# A minibinder at the surface of a DUF4174 protein

The starting design was a 66-residue minibinder that lay with its third helix against a DUF4174 domain-containing protein from Haliscomenobacter sp.

Target sequence, possibly a single domain of the protein: MHMLHYNRSSSFHFIYFIALGVLGSSTLFAQQLDPYRWKNRVLLIFAPDLPDNRLVDQLSLLDAERAGLADRDLKVLVLTPKGNIEFSAADSRHLYEVYKVGKETFMVILIGKDGTAKLRTKQPIAPAVLFDTIDAMPMRQAEKKRK

Starting binder: DENEEEMTPFLIEYIKKYGDPDIVNGEGPELSIMKMILKVLAELRKRGKTRPTKEEAKETYEELKQ

Along that helix, the binder's Leu31, Met34, Leu38 and Leu41 covered a hydrophobic stretch of the target that included Leu50, Leu55, Leu59, Leu62, Val78 and Ile85. Binder residues Glu4, Glu30, Lys35 and Arg45 formed salt bridges with the target's Lys82, Lys75, Asp63 and Asp49, respectively.

Every structure and outcome here was computed, with binding predicted from modelled interfaces and never measured. Each step made one or two swaps in the parent sequence, meaning the best design up to that point.

## The first and third helices

We begin with E5D and K39A. The binder's Glu5 had only brushed the target's Lys82, and its Lys39 had no lasting contact. By the model, the pair left the chance of binding about where it was. The variant could not be placed reliably, so there were no new contacts to interpret, and the starting design remained the parent sequence.

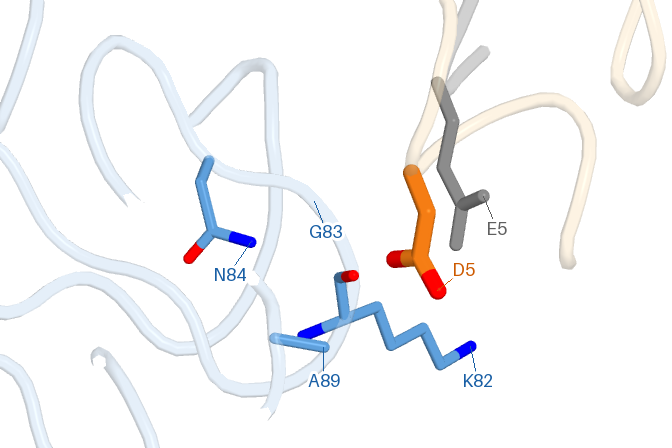
E5D near the target's Lys82, Gly83 and Asn84, with the old side chain in gray, the new one in orange and target residues in blue. Only one of the repeated predictions is pictured each time, with dashes for its possible hydrogen bonds; only those that persist from model to model count as bonds in the text.

The next step combined K35I and L38S. Lys35 had lain against the target's Leu59 and paired with Asp63, while Leu38 had sat among the target's Leu50, Leu55 and Leu59. This design was far more likely to bind, by the model, and became the parent sequence.

Ile35 kept the same neighbours without the salt bridge, and Ser38 hydrogen-bonded to the backbone of the target's Leu50. The binder's Leu41 and Ala42 reached the target's Pro51, while its Glu27 and Glu30 lost their contacts. A small polar residue may have let the helix settle closer, though this step could not divide the credit between the swaps.

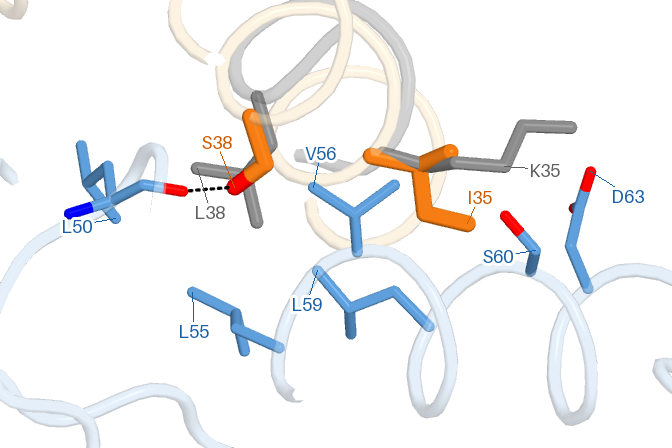
L38S and K35I among the target's Leu50, Leu55, Leu59 and Asp63.

I35Y then replaced the isoleucine resting on the target's Leu59 and Asp63. The model judged binding more likely, and the tyrosine was carried forward. It kept both contacts and added a hydrogen bond to the target's Ser60, while the binder's Ser32 gained one to Asp63. Perhaps this partly polar spot suited a hydroxyl-bearing residue better than a branched, purely hydrophobic one.

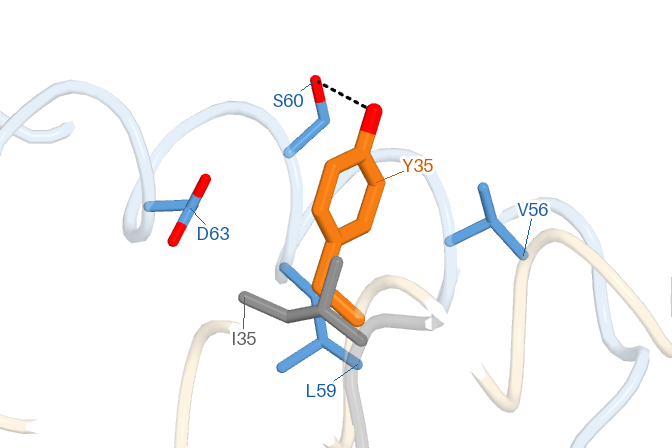
I35Y beside the target's Leu59, Ser60 and Asp63.

With S38D, a carboxylate replaced the hydroxyl bonded to the backbone of the target's Leu50. Binding became far less likely in the model, which found no dependable arrangement for the complex. Burying a charge among leucines is costly, and an ionized aspartate cannot donate a hydrogen bond as serine can; either could account for the result.

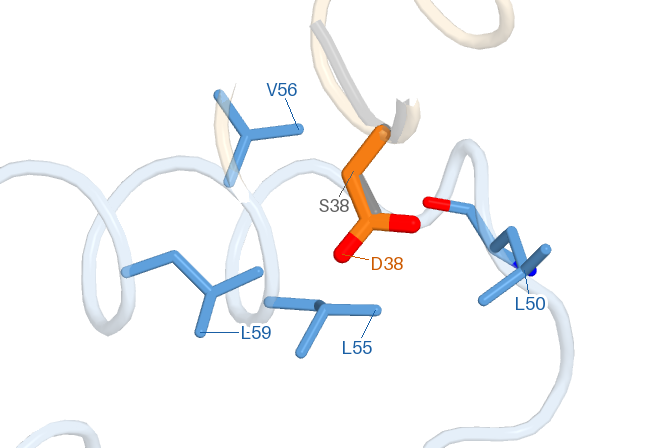
S38D laid onto the earlier design's pose, near the target's Leu50, Leu55, Val56 and Leu59.

One turn along, A42L enlarged an alanine that touched the target's Pro51. The predicted likelihood of binding hardly moved, and the parent sequence stood. Leucine also reached the target's Asp52, Asn53 and Val56, so there was apparently room here, but the extra contact brought no clear benefit.

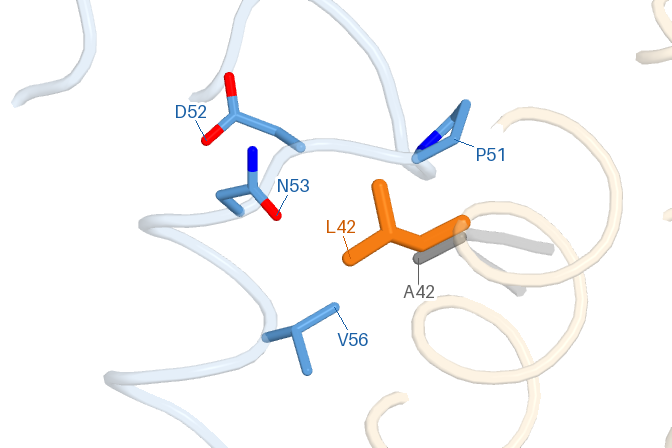
A42L against the target's Pro51, Asp52, Asn53 and Val56.

## Around the target's Leu62 and Val76

D1E and L31M came together. The binder's Asp1 had grazed the target's Lys82, and its Leu31 had nestled against Leu62, Asp63 and Val76. By the model, this variant was about as likely to bind as the parent sequence, and it was not kept. Glu1 found no regular partner, while Met31 retained the leucine's contacts and extended to the target's Leu69. A flexible hydrophobic chain seemed an adequate substitute.

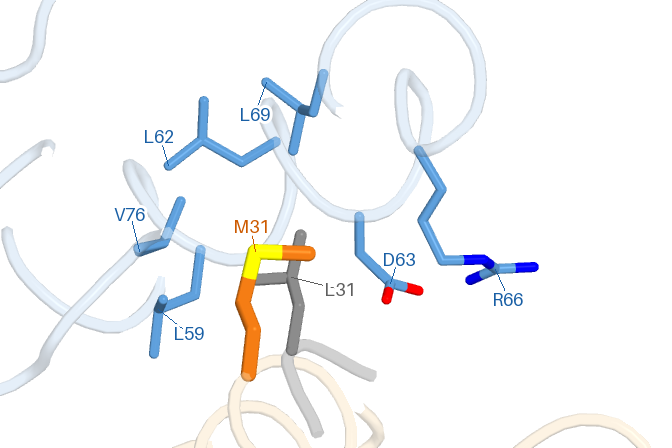
L31M among the target's Leu62, Asp63, Leu69 and Val76.

L31E put a charge in the same place, between the target's Leu62, Asp63 and Val76. The model rated this design far less likely to bind. Glutamate touched Val76 and hydrogen-bonded to its backbone, but let go of Leu62 and Asp63. That bond probably could not repay the loss of hydrophobic cover and the cost of an acid near Asp63.

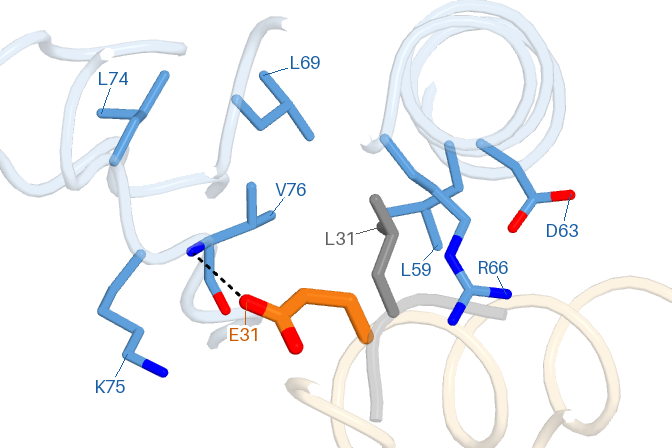
L31E near the target's Asp63, Arg66, Leu69 and Val76.

## The start of the first helix

E4R reversed the charge of the binder's Glu4, which in the parent sequence no longer held any consistent contact with the target. The model saw essentially no difference in the chance of binding. Arginine found no partner either, and was set aside.

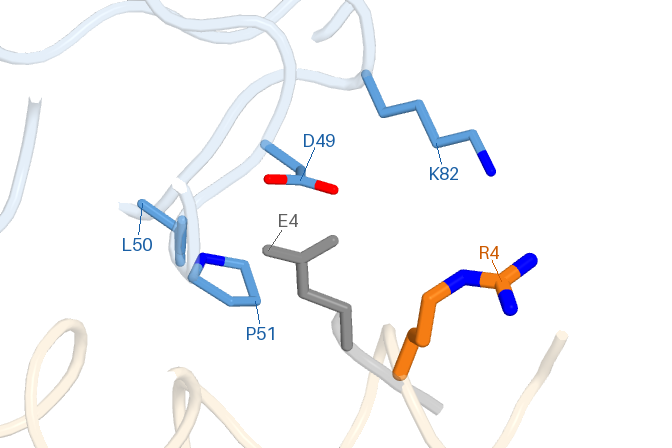
E4R with the target's Asp49, Leu50, Pro51 and Lys82.

E4Q made the same unengaged glutamate neutral. Binding was predicted to be about as likely as before, so Glu4 stayed. Glutamine also remained clear of the target, suggesting that charge alone mattered little at this position.

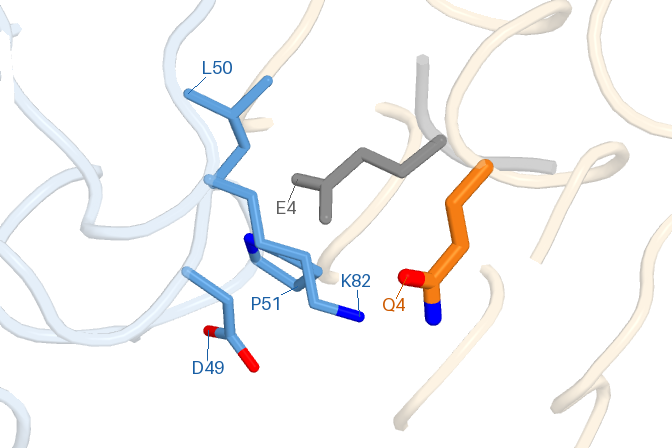
E4Q with the target's Asp49, Leu50, Pro51 and Lys82.

## Around the target's Pro51 and Val56

Back on the third helix, one step paired L41R with A42G. Leu41 had covered the target's Leu50 and Pro51, and Ala42 had also touched Pro51. Together, the swaps made the design far less likely to bind, by the model.

Arg41 lay against the target's Pro51 and Val56 but missed Leu50, and Gly42 only skimmed Val56. The binder shifted, and its Tyr35 lost the bond to the target's Ser60. A charge on a hydrophobic patch or a helix-loosening glycine could each have been responsible.

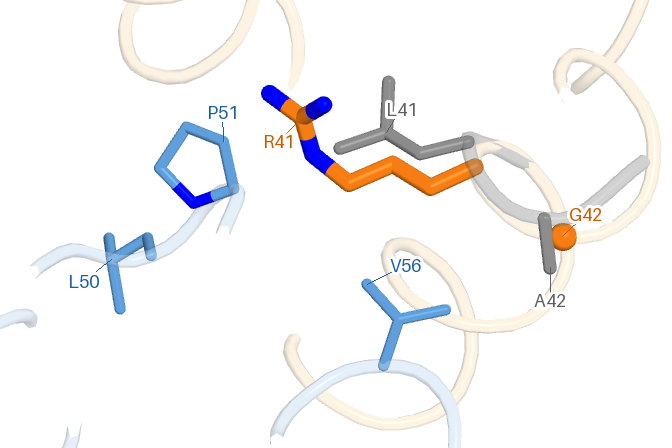
L41R and A42G near the target's Leu50, Pro51 and Val56, with the old binder laid onto the new pose.

K39L changed a lysine that by now rested on the target's Val56. Its modelled prospects of binding were much the same, and the lysine stayed. Leucine made only glancing contact with Val56, so it presumably buried little. The bond from the binder's Tyr35 to the target's Ser60 disappeared here too, without evident cost.

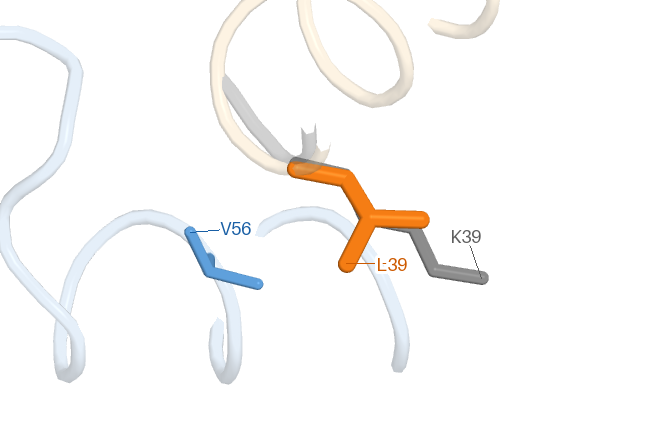
K39L beside the target's Val56.

R45L removed an arginine that formed a salt bridge with the target's Asp49 and leaned on Pro51. By the model, binding was neither more nor less likely to any clear degree, and the parent sequence was retained. Leucine preserved the Pro51 contact alone. The salt bridge therefore looked dispensable, as exposed ones often are when water competes for the charges.

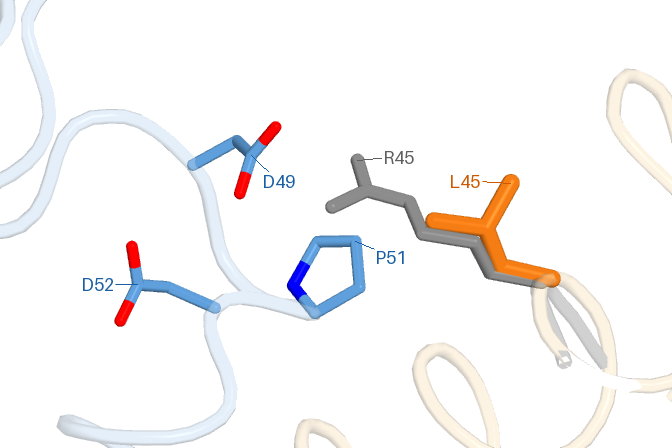
R45L near the target's Asp49, Pro51 and Asp52.

## Along the target's Leu59 and Asp63

The following step brought in E27D and L31H. The binder's Glu27 had only just reached the target's Ala70, whereas Leu31 had contacted Leu62, Asp63 and Val76. The pair came out less likely to bind in the model. Asp27 made no persistent contact, and His31 held on to Val76 alone. A polar ring in a hydrophobic site would fit the glutamate result, although the histidine was not tested separately.

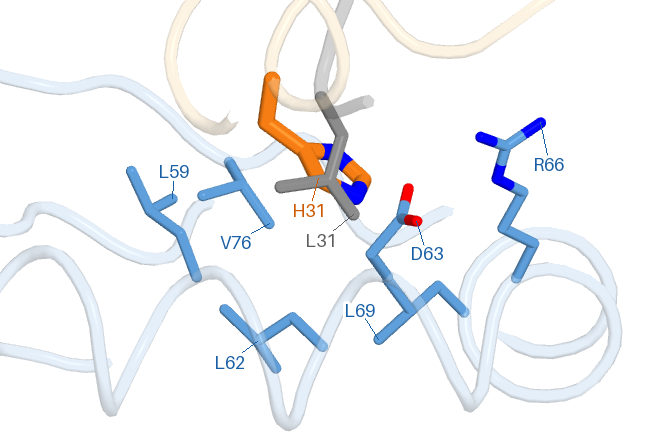
L31H among the target's Leu62, Asp63, Leu69 and Val76.

Y35S cut back the tyrosine that spanned the target's Leu59, Ser60 and Asp63 and hydrogen-bonded to Ser60. The model found the variant about equally likely to bind, so tyrosine remained. Serine touched only Leu59. Neither the ring nor its hydrogen bond seemed essential, and tyrosine's earlier advantage may have come largely from getting rid of isoleucine.

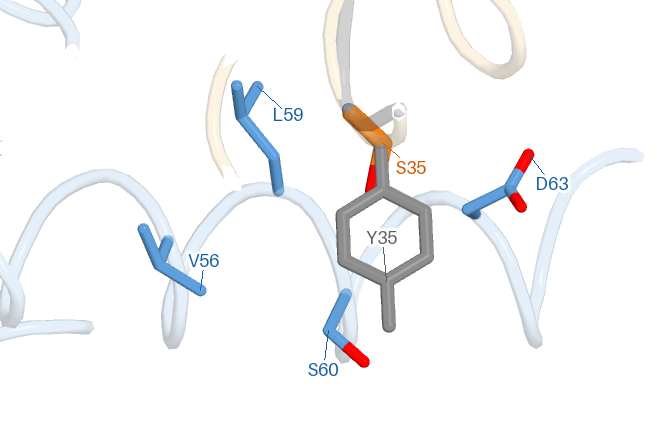
Y35S beside the target's Leu59, Ser60 and Asp63.

Then came D1A with S38N, changing the aspartate that flanked the target's Lys82 and the serine bonded to the backbone of its Leu50. This combination was far less likely to bind, according to the model.

Ala1 stayed unengaged. Asn38 bonded instead to the backbone of the target's Asp52 and touched Pro51 and Val56, while the binder's Leu31 and Ser32 lost their hold on Asp63. The larger side chain may have displaced the helix. Asparagine was the likelier cause, given the aspartate result at position 38, but it was not isolated.

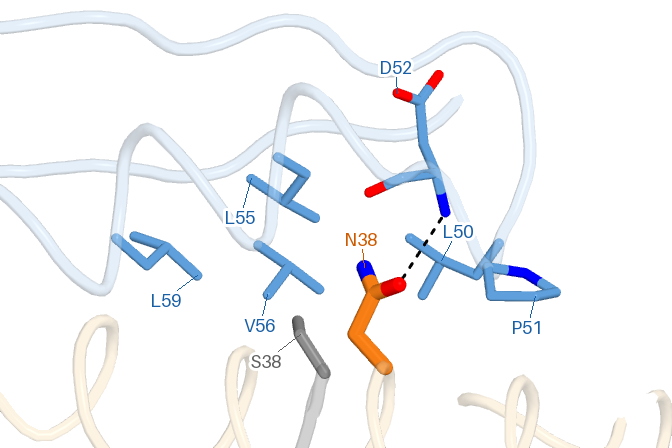
S38N among the target's Leu50, Pro51, Asp52 and Val56.

M34W put a large ring in place of a methionine lying on the target's Val78. Predicted binding was about as likely either way, and the swap was not adopted. Tryptophan touched the target's Leu50, Val78, Asn84 and Ile85. This hydrophobic region seemed able to take more bulk without rewarding it.

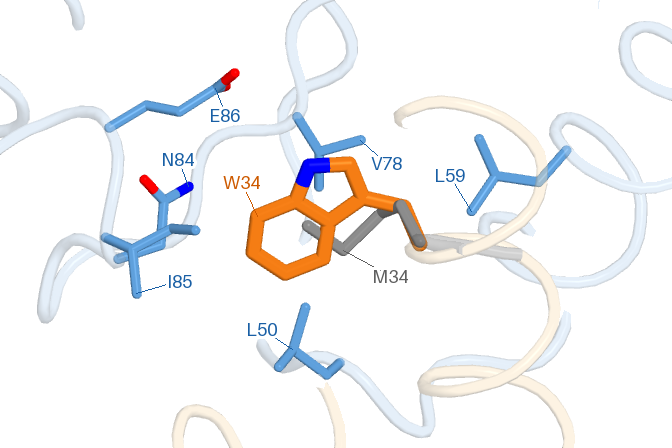
M34W against the target's Leu50, Val78, Asn84 and Ile85.

D1N was joined with S32D. Asp1 had been in faint contact with the target's Lys82, and Ser32 had hydrogen-bonded to both Asp63 and Arg66 of the target. The model made this design less likely to bind. Asn1 had no stable partner. Asp32 formed a salt bridge with Arg66 but sat close to Asp63, and the binder's Leu31 came away from Leu62 and Asp63. Repulsion between the acids plausibly outweighed the new bridge, though both swaps were present.

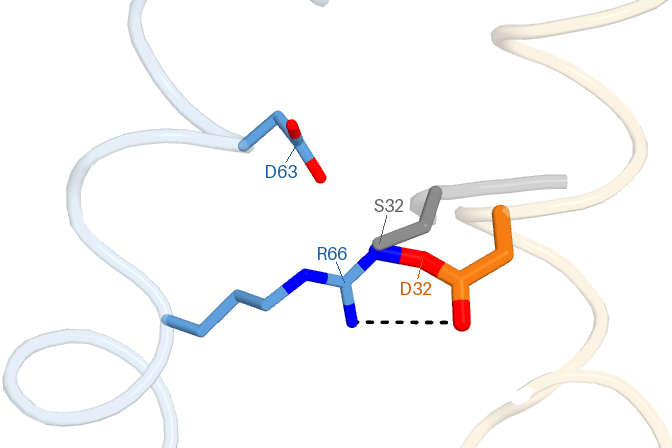
S32D beside the target's Asp63 and Arg66.

## The first helix and the ends of the third

E4I placed a hydrophobic residue where the binder's Glu4 had no dependable contact. By the model, the result was more likely to bind, and it became the parent sequence.

Ile4 just grazed the target's Pro51. The binder's Glu5 now touched the target's Asp49, and both Glu2 and Glu5 sat near that like charge. These contacts did not readily explain the gain. Since arginine and glutamine had made no difference, isoleucine may have helped by changing how the first helix sat.

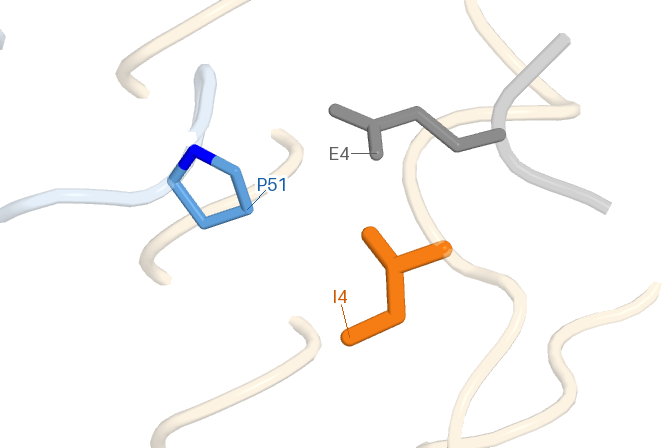
E4I near the target's Pro51, with the old binder laid onto the new pose.

L31V and R45F changed opposite ends of the third helix. Leu31 had fitted against the target's Leu62, Asp63 and Val76, and Arg45 had engaged Asp49 and Pro51. Binding was less likely with this pair, by the model, and both were dropped. Val31 kept the same neighbours, while Phe45 had no sustained contact. Shorter, helix-disfavoring valine may have fitted less well, or losing both of Arg45's contacts may have mattered; the step could not distinguish them.

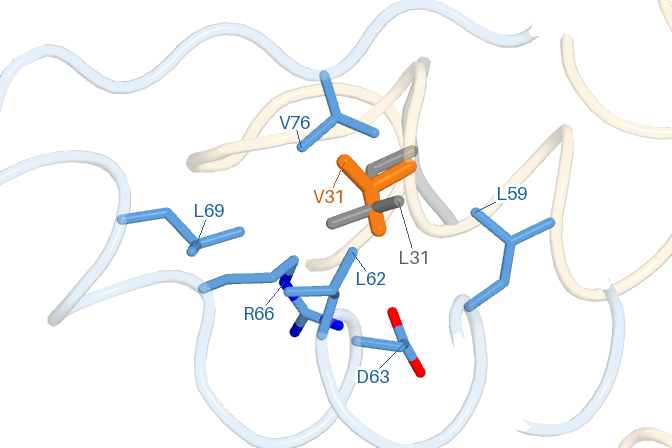
L31V among the target's Leu62, Asp63 and Val76.

## The whole interface

The best design overall carried E4I, K35Y and L38S. By the model, it was far more likely to bind than the starting design, and its interface was predicted with confidence.

Final binder: DENIEEMTPFLIEYIKKYGDPDIVNGEGPELSIMYMISKVLAELRKRGKTRPTKEEAKETYEELKQ

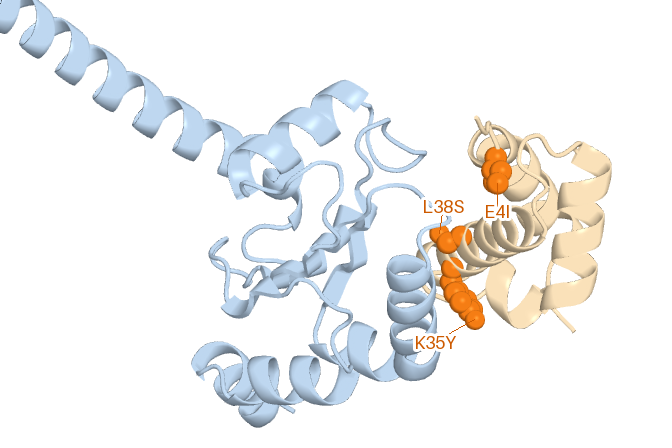
The final complex, with the target in pale blue, the binder in pale orange and side chains that differ from the start as orange spheres.

For this target, the predictions favored a helix lying across the hydrophobic surface from Leu50 and Pro51 to Leu62 and Val76. At binder position 31, they favored leucine or methionine. Glutamate was strongly disfavored, and histidine and valine each appeared in a poorer pair. At position 38, they favored a small, neutral serine bonded to the backbone of the target's Leu50, with aspartate and probably asparagine to be avoided.

Binder position 32 appeared to suit a neutral hydrogen-bonding residue, since an acid there faced the target's Asp63 as well as Arg66. Hydrophobic residues at 41 and 42 covered the target's Pro51, and the arginine and glycine pair there was strongly disfavored.

Other binder positions were more forgiving. Position 34 took methionine or tryptophan, 35 took tyrosine or serine, and 39, 42 and 45 each tolerated leucine. Isoleucine was preferred at position 4, for reasons that remained unclear. Overall, the predictions favored keeping charge out of the hydrophobic contacts and preserving the fit at 31 and 38, while extra bulk alone earned little.